# Mutating a nanobody against barrier-to-autointegration factor 1

Target, barrier-to-autointegration factor 1: MSGMSEKFKNFVAESMGDKDATELPGIGSMLAERLTEAGFEKAYHVLGQFLVFGKDEDLFVMWLTESFQASFGQALDCYDCLYRWCDLFL

Starting nanobody, numbered sequentially along the chain: EVQLVESGGGLVQPGGSLTLSCAASGSSVSSYNMAWYRQAPGKKRELVAEITRGGRIYYMDSVKGRFTISRDNAKNSVYLQMNSLRAEDTAVYYCAADDPYSPDGDLDHWGQGTLVTVSS

A model of the two together, with the target as the first chain:
């Protein structure tokens, strides 16, 4: 975690608003398509599920990897961003 | 920039073992999260195991205790040791490399795959 991606920095710099899920670190166009098919088109939909899991890393990571074919690294990047965003804005 | 070539697939009886290898060139495997995926005919590609750049390891539930992922930076290679193989493990296995700092966040680097067939 020594360096944050540009995507990470941009996401935590402001309120989430109506941003698409693709704006979350670790979520590219292909993963976002799979998420959209299940109803998770917006970043706030993914945040919702993150919060339902109580911010539990294992549950959130397992959900992305097993339900949406995310890599472990992708799921971790998304988790870290949402955790930081919540720390800054909630 | 990184090219990946899998090897080690083959036909094996249930309960048997195989070691898959993924040889990298063009870049060091130490720069990437390295993963094994598999895909059986008519099924979705699924993540089997991954080792992050920082050394964290993931396994899908059905392979825990049977499969071991490892990385050898000196040989620029990643391995999947598969023990206690079952018919359900039959698939084409793919090596993948993920740059955790890529702005896109998509997995861009895949090998051609190696077939593992488990049948009596």
């Amino acid at each position: 975690m020594s360096g944050m991606s540009e995507k990470f920095k941009n996401f935590v710099a402001e309120s989430m608003g109506d941003k698409d899920a693709t704006e979350l670190p670790g979520i590219g166009s292909m993963l976002a398509e799979r998420l959209t098919e299940a109803g998770f088109e917006k970043a706030y939909h993914v945040l919702g599920q993150f919060l339902v899991f109580g911010k539990d890393e294992d549950l959130f990571v397992m959900w992305l990897t097993e339900s949406f074919q995310a890599s472990f690294g992708q799921a971790l990047d998304c988790y870290d961003c949402l955790y930081r965003w919540c720390d800054l804005f909630l | 920039e990184v090219q990946l070539v899998e090897s080690g697939g083959g036909l094996v009886q249930p309960g048997g073992s195989l070691t898959l290898s993924c040889a990298a060139s063009g870049s060091s495997v130490s720069s990437y999260n390295m993963a094994w995926y598999r895909q059986a005919p008519g099924k979705k590609r699924e993540l089997v195991a991954e080792i992050t750049r920082g050394g964290r390891i993931y396994y899908m539930d059905s392979v825990k205790g049977r499969f071991t992922i490892s990385r050898d930076n000196a040989k620029n290679s990643v391995y999947l040791q598969m023990n206690s193989l079952r018919a359900e493990d039959t698939a084409v296995y793919y090596c993948a490399a993920d740059d955790p700092y890529s702005p896109d966040g998509d997995l861009d680097h895949w090998g051609q795959g190696t077939l593992v067939t488990v049948s009596s």

Every structure and effect described here comes from computational prediction, not from measurement.

## D106N

In the starting design, which is the first template, the binder's CDR3 residue D106 rests against target G28 and hydrogen-bonds to the side chain and backbone of S29. Is the nanobody a worse binder after D106N?

Yes, it is predicted to bind worse, and D106 stays. The variant cannot be placed reliably on the target, so its contacts are unknown. Asparagine is close to aspartate in size but neutral, which suggests that the site favors a carboxylate.

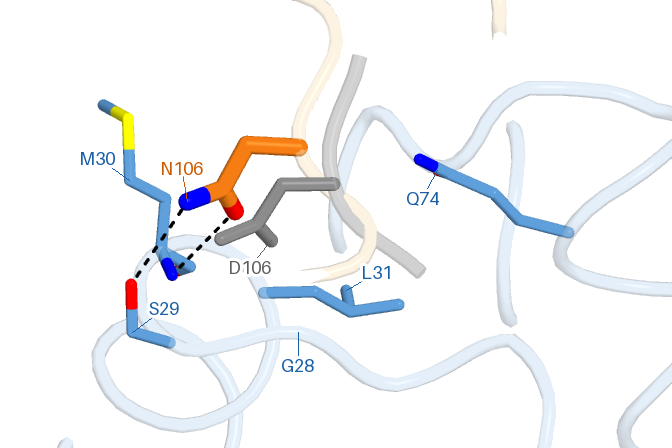
D106N near target G28, S29 and M30, with the old side chain in gray, the new one in orange and target residues in blue. Here and below, any dashes link polar atoms that lie close in one sampled model; the text goes by what most predictions agree on, which may be fewer bonds.

## L107I

The binder's L107, also in CDR3, only grazes target S71 and Q74. Would the nanobody bind better or worse after L107I?

Neither: predicted binding is similar, and the template keeps leucine. I107 brushes the same residues just as lightly. Moving the branch within a hydrophobic side chain of the same size seems to matter little here.

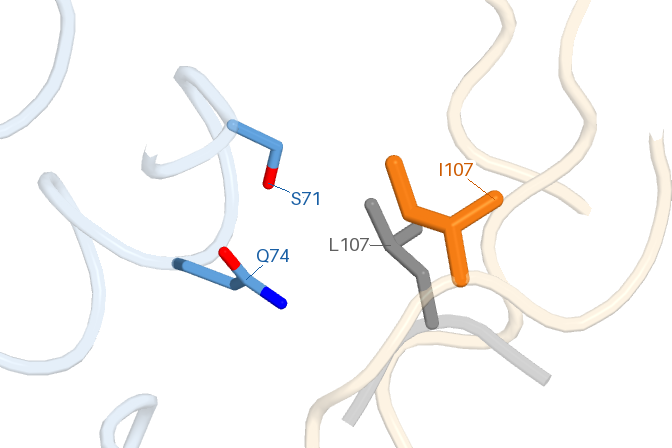
L107I beside target S71 and Q74.

## D98N

D98 in the binder's CDR3 likewise makes only faint contact with target S71 and Q74. How would D98N change the interaction?

It is expected to weaken it, so the mutation is dropped. No dependable bound structure emerges, and the sparse contacts of D98 do not explain the loss. The aspartate may help to shape the binder's own loop.

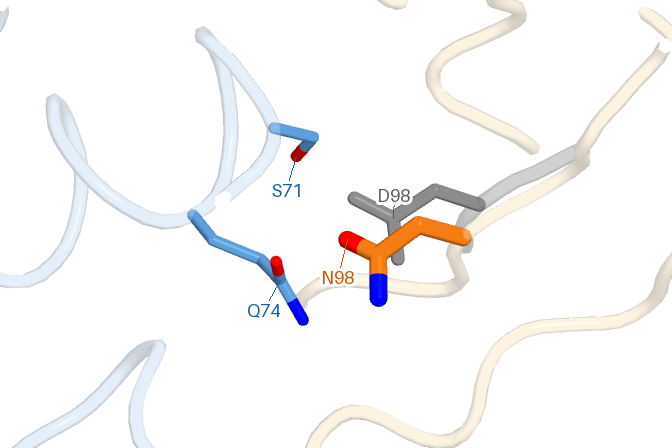
D98N with target S71 and Q74.

## R56F

The binder's CDR2 residue R56 forms a salt bridge with target E57 and lies against F72 and L76. Should I prioritize R56F when choosing which binders to make?

No, predicted binding falls, and R56 is retained. Where the variant sits on the target is uncertain. Phenylalanine might seem suited to the hydrophobic F72 and L76, but it cannot pair with E57, and that is a likely cost.

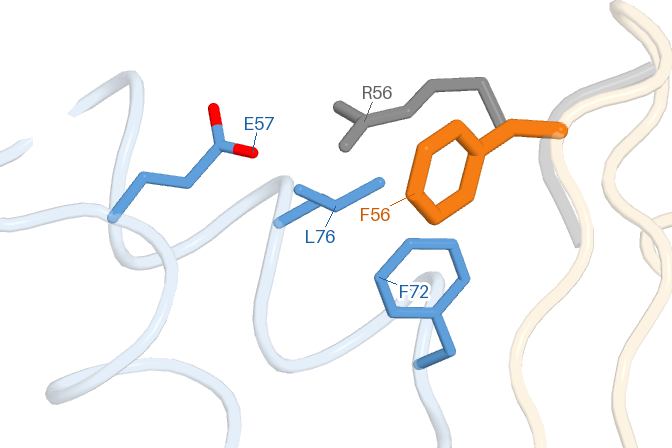
R56F laid onto the template's pose, with target E57, F72 and L76.

## G105H

G105 in the binder's CDR3 has no side chain and hydrogen-bonds to target Q74 through its backbone. Does G105H make a worse binder than the template?

No, it is predicted to bind better, and this variant becomes the template. H105 keeps the backbone bond to Q74, settles against target G26 and adds a hydrogen bond to D77. The gain probably comes from reaching a patch of surface that glycine leaves unused.

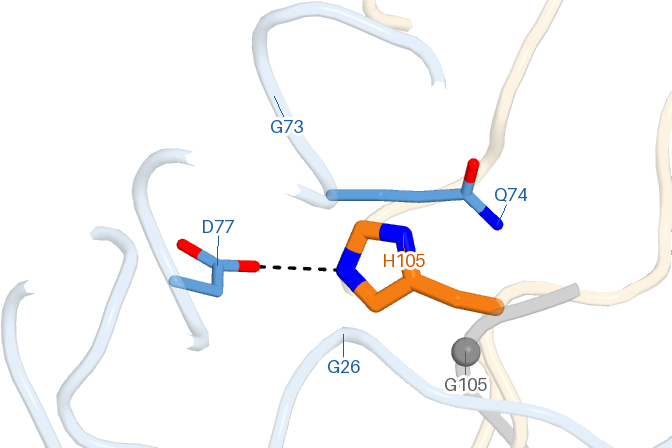
G105H among target G26, G73, Q74 and D77.

## D98H

With H105 in place, the binder's D98 still only skims target S71 and Q74. Would binding be better or worse after D98H?

Far worse, according to the prediction, so D98 stays. The complex is too uncertain to show what histidine touches. A bulky, mostly neutral ring might disturb CDR3, though the contacts with the target offer no clear explanation.

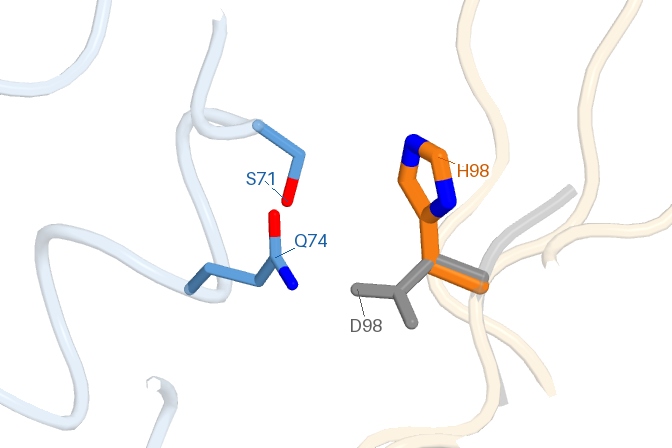
D98H next to target S71 and Q74.

## E50V

E50 in the binder's CDR2 sits against target S71 and F72 and hydrogen-bonds to the backbone of F72 and G73. What would E50V do to the interaction?

It would greatly weaken the modelled interaction, and the template is unchanged. The variant finds no convincing position on the target. A carboxylate is a good partner for exposed backbone NH groups, and the short, nonpolar valine would presumably leave them unsatisfied.

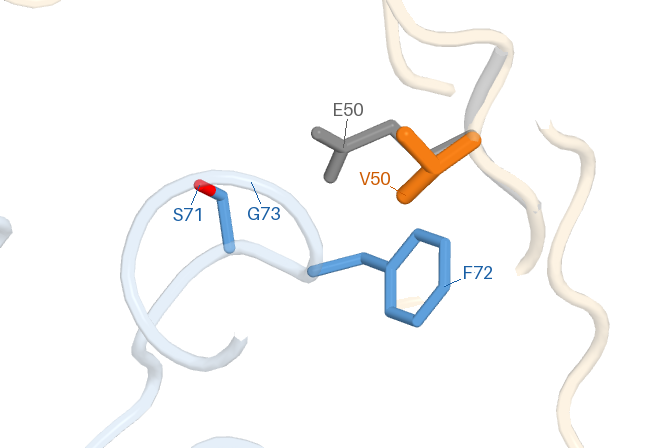
E50V superimposed on the template's pose, beside target S71, F72 and G73.

## D106L

In this template, binder D106 touches target G28 and M30 and hydrogen-bonds to the S29 side chain and the backbone of S29 and M30. Does D106L deserve priority?

No, computed binding drops sharply, and the mutation is set aside. There is no trustworthy bound structure to inspect. Leucine branches as aspartate does, but its side chain cannot form hydrogen bonds, so CDR3 probably loses an anchor.

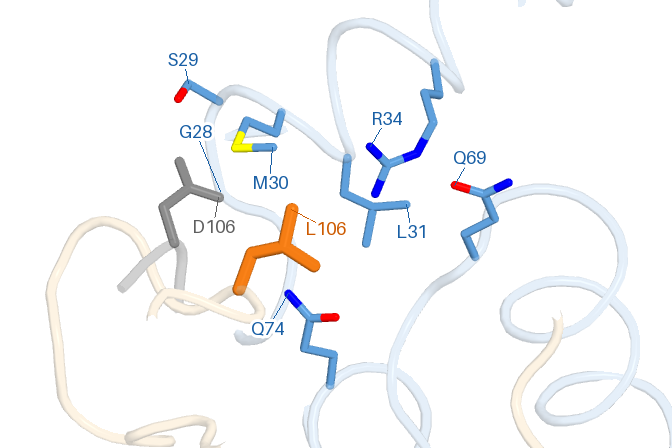
D106L with surrounding target residues, including G28, S29, M30 and L31.

## Y58F

The binder's CDR2 residue Y58 leans on target F72. Is the nanobody a poorer binder after Y58F?

No, it is expected to bind about the same, and the template keeps tyrosine. F58 meets F72 too, so the ring appears to be the useful part. Y58 hydrogen-bonds to target T65 in the starting model but not in this template, which fits a dispensable hydroxyl.

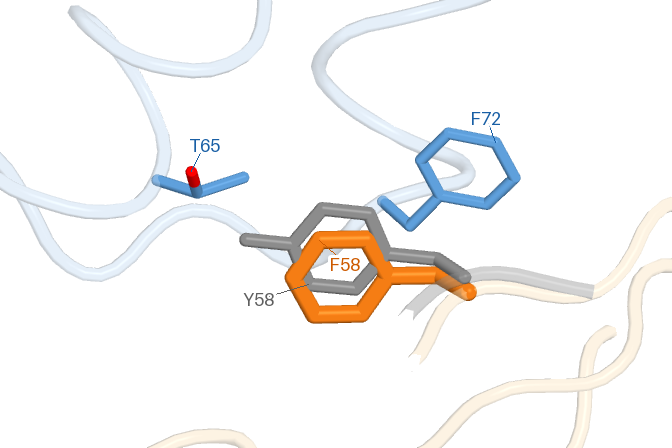
Y58F alongside target T65 and F72.

## D98T

D98T puts a small, neutral, polar residue where the binder's aspartate lightly touches target S71 and Q74. Would this variant bind better or worse?

Much worse, the prediction indicates, and it is not carried forward. Its placement on the target is unresolved. Asparagine, histidine and threonine differ in shape but all remove the negative charge, so that charge may matter in a way the target contacts do not reveal.

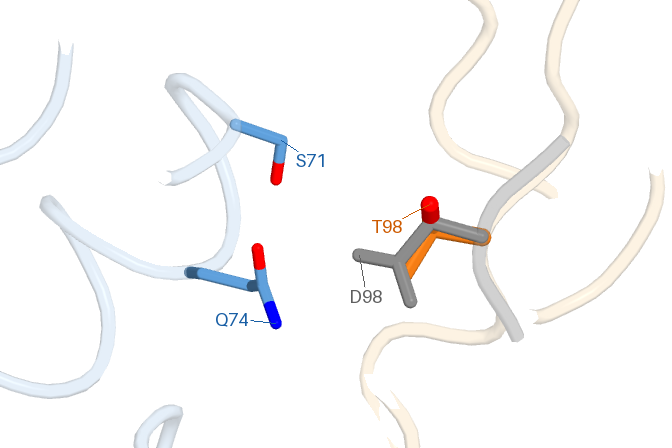
D98T near target S71 and Q74.

## D106T

Binder D106 lies against target G28 and M30, with hydrogen bonds to S29 and the M30 backbone. How would D106T, which offers a hydroxyl instead, alter the interaction?

It is predicted to weaken it severely, so aspartate remains. No reliable contacts can be assigned to T106. Polarity alone seems insufficient: a negative charge often suits the backbone NH groups at the start of a helix, which is where S29 and M30 lie.

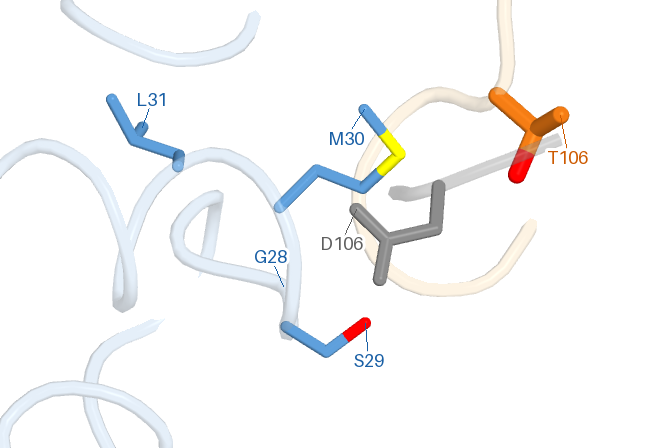
D106T beside target G28, S29, M30 and L31.

## D106F

D106F places a large aromatic ring where the binder's aspartate meets target G28, S29 and M30. Should this variant be high on the list to make?

No, predicted binding falls a long way, and the template stands. The bound arrangement is uncertain. Any hydrophobic contact the ring could make with M30 apparently fails to repay the loss of the carboxylate.

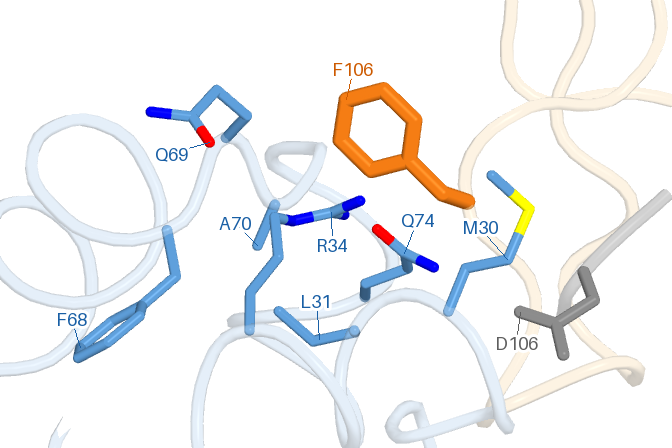
D106F overlaid on the template's pose, with target residues including M30, L31, R34 and F68.

## R56Y

Binder R56 still pairs with target E57 while touching F72 and L76. Is the nanobody a worse binder with R56Y?

Yes, it is predicted to be far worse, and arginine is kept. The variant has no well-defined position on the target. Tyrosine adds a hydroxyl to the ring tried earlier, but neither aromatic residue supplies arginine's positive charge or flexible reach, which this site probably needs.

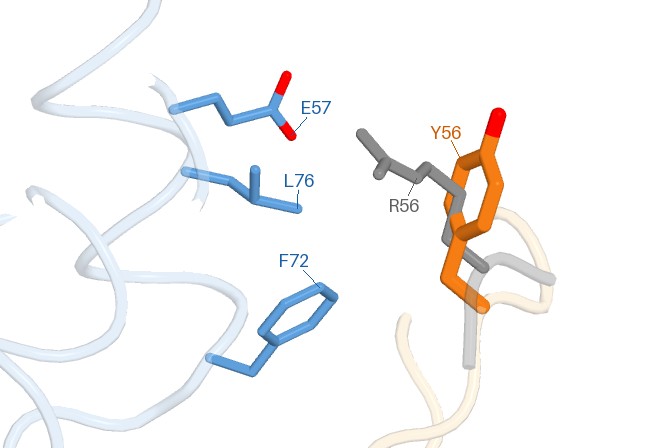
R56Y with target E57, F72 and L76.

## H105D

The binder's H105 rests on target G26, hydrogen-bonds to D77 and uses its backbone to bond to Q74. Would the nanobody bind better or worse after H105D?

Better, by the prediction, and D105 enters the template. It preserves the G26 contact and the bond to Q74, while gaining a salt bridge with target K7 and a hydrogen bond to the G26 backbone. These additions seem to outweigh the lost bond to D77. Both histidine and aspartate thus improve on glycine, drawing on different polar partners.

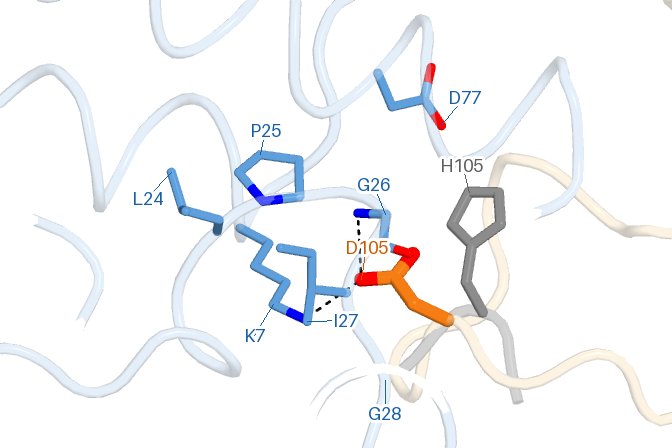
H105D amid target residues including K7, G26 and D77.

## E50Y

Binder E50 continues to contact target S71 and F72 and to hydrogen-bond to the backbone of F72 and G73. How would E50Y affect the interaction?

It is expected to weaken it greatly, so E50 stays. The variant cannot be positioned with confidence. Tyrosine is large and valine small, yet both lose heavily, pointing to the missing carboxylate as the shared cause.

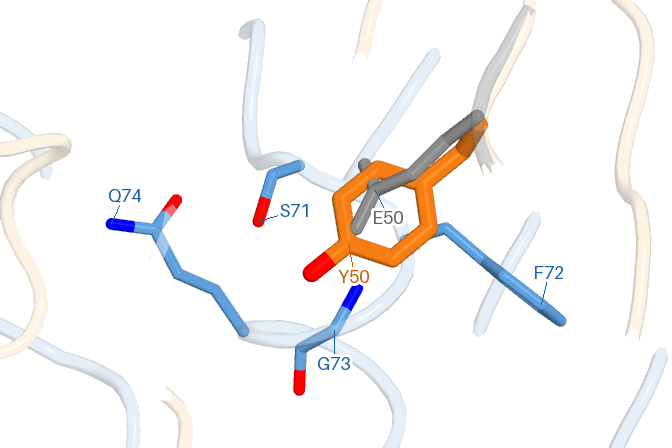
E50Y placed in the template's pose, with target S71, F72, G73 and Q74.

## T52I

T52 in the binder's CDR2 lies against target F72. Should I give T52I priority?

Yes, predicted binding rises, and this variant becomes the template. I52 also contacts F72, and its larger, wholly nonpolar side chain plausibly suits the ring better than threonine does. Elsewhere, the binder's framework residue D61 comes close to the like-charged target E66, but the variant improves despite that possible repulsion.

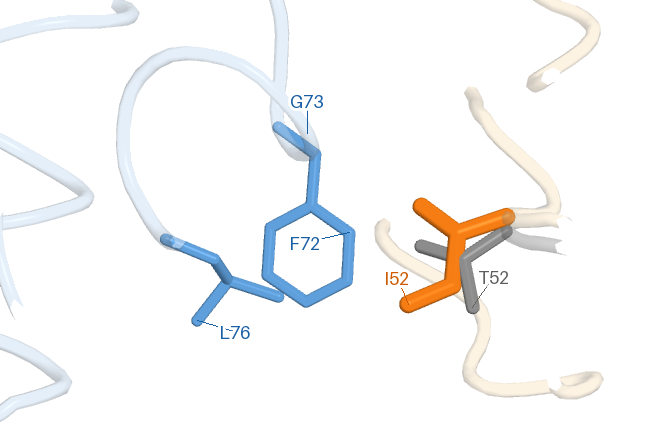
T52I beside target F72, G73 and L76.

## L107Q

The binder's L107 remains in only marginal contact with target S71 and Q74. Does L107Q leave the nanobody a worse binder than the template?

Yes, a far worse one in the prediction, and leucine is retained. Q107 grazes only S71, and the binder's framework residue Y37 loses its hydrogen bond to the S71 backbone. Since isoleucine is tolerated in the starting design, a hydrophobic residue here may support the arrangement of CDR3 and the nearby framework.

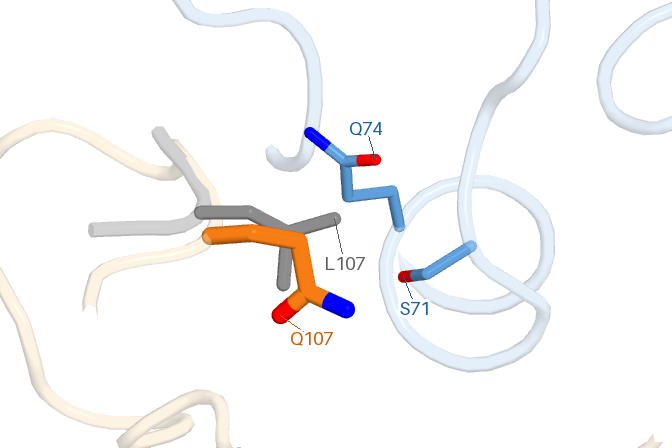
L107Q near target S71 and Q74.

## D106L on the T52I+G105D template

Binder D106 now rests on target G28 and hydrogen-bonds to the S29 side chain and the backbone of S29 and M30. Would binding be better or worse after D106L in this setting?

Far worse, as computed, and the mutation is discarded. This time the leucine can be placed, and it touches target M30. The aspartate's hydrogen bonds are gone, as is the bond from binder Y37 to the target S71 backbone. A hydrophobic contact appears to be a poor exchange for that polar network.

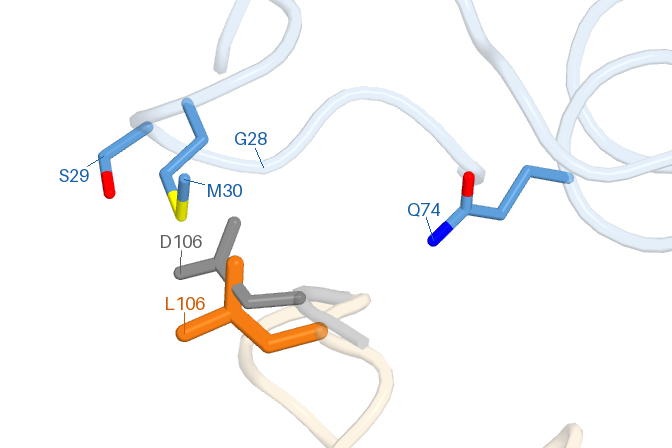
D106L with target G28, S29, M30 and Q74.

## The best design and what the target wants

The best design carries T52I+G105D, with position 105 reached by way of histidine: EVQLVESGGGLVQPGGSLTLSCAASGSSVSSYNMAWYRQAPGKKRELVAEIIRGGRIYYMDSVKGRFTISRDNAKNSVYLQMNSLRAEDTAVYYCAADDPYSPDDDLDHWGQGTLVTVSS

It is predicted to bind far better than the starting nanobody, although confidence in its modelled interface is only moderate.

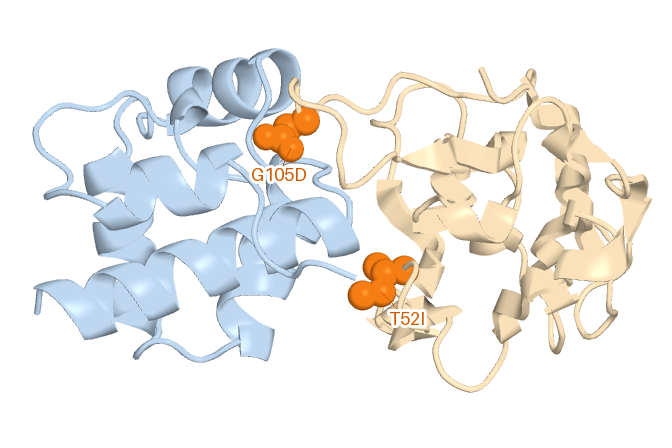
The whole final complex, with the target in pale blue, the binder in pale orange and the side chains of T52I+G105D as orange spheres.

What does this target want from a binder?

The predictions favor a hydrophobic surround for target F72, held in place by polar contacts. Binder L47, E50, I52, R56 and Y58 all touch that residue. Isoleucine does better than threonine at 52, and either tyrosine or phenylalanine serves at 58. Position 50 favors glutamate, which bonds to the target backbone at F72 and G73, while position 56 favors arginine, which pairs with target E57.

In CDR3, the predictions favor small acidic side chains. Binder D105 reaches target K7 and G26 and is the best residue tried there, despite lying near target D77. Binder D106 engages the start of the target helix at S29 and M30, and no tested replacement, polar or hydrophobic, matches it. Aspartate at 98 and leucine or isoleucine at 107 are also favored, even though they scarcely meet the target.

The predictions argue against removing the binder's carboxylates at 50, 98 or 106, trading R56 for an aromatic residue, or putting the polar glutamine at 107.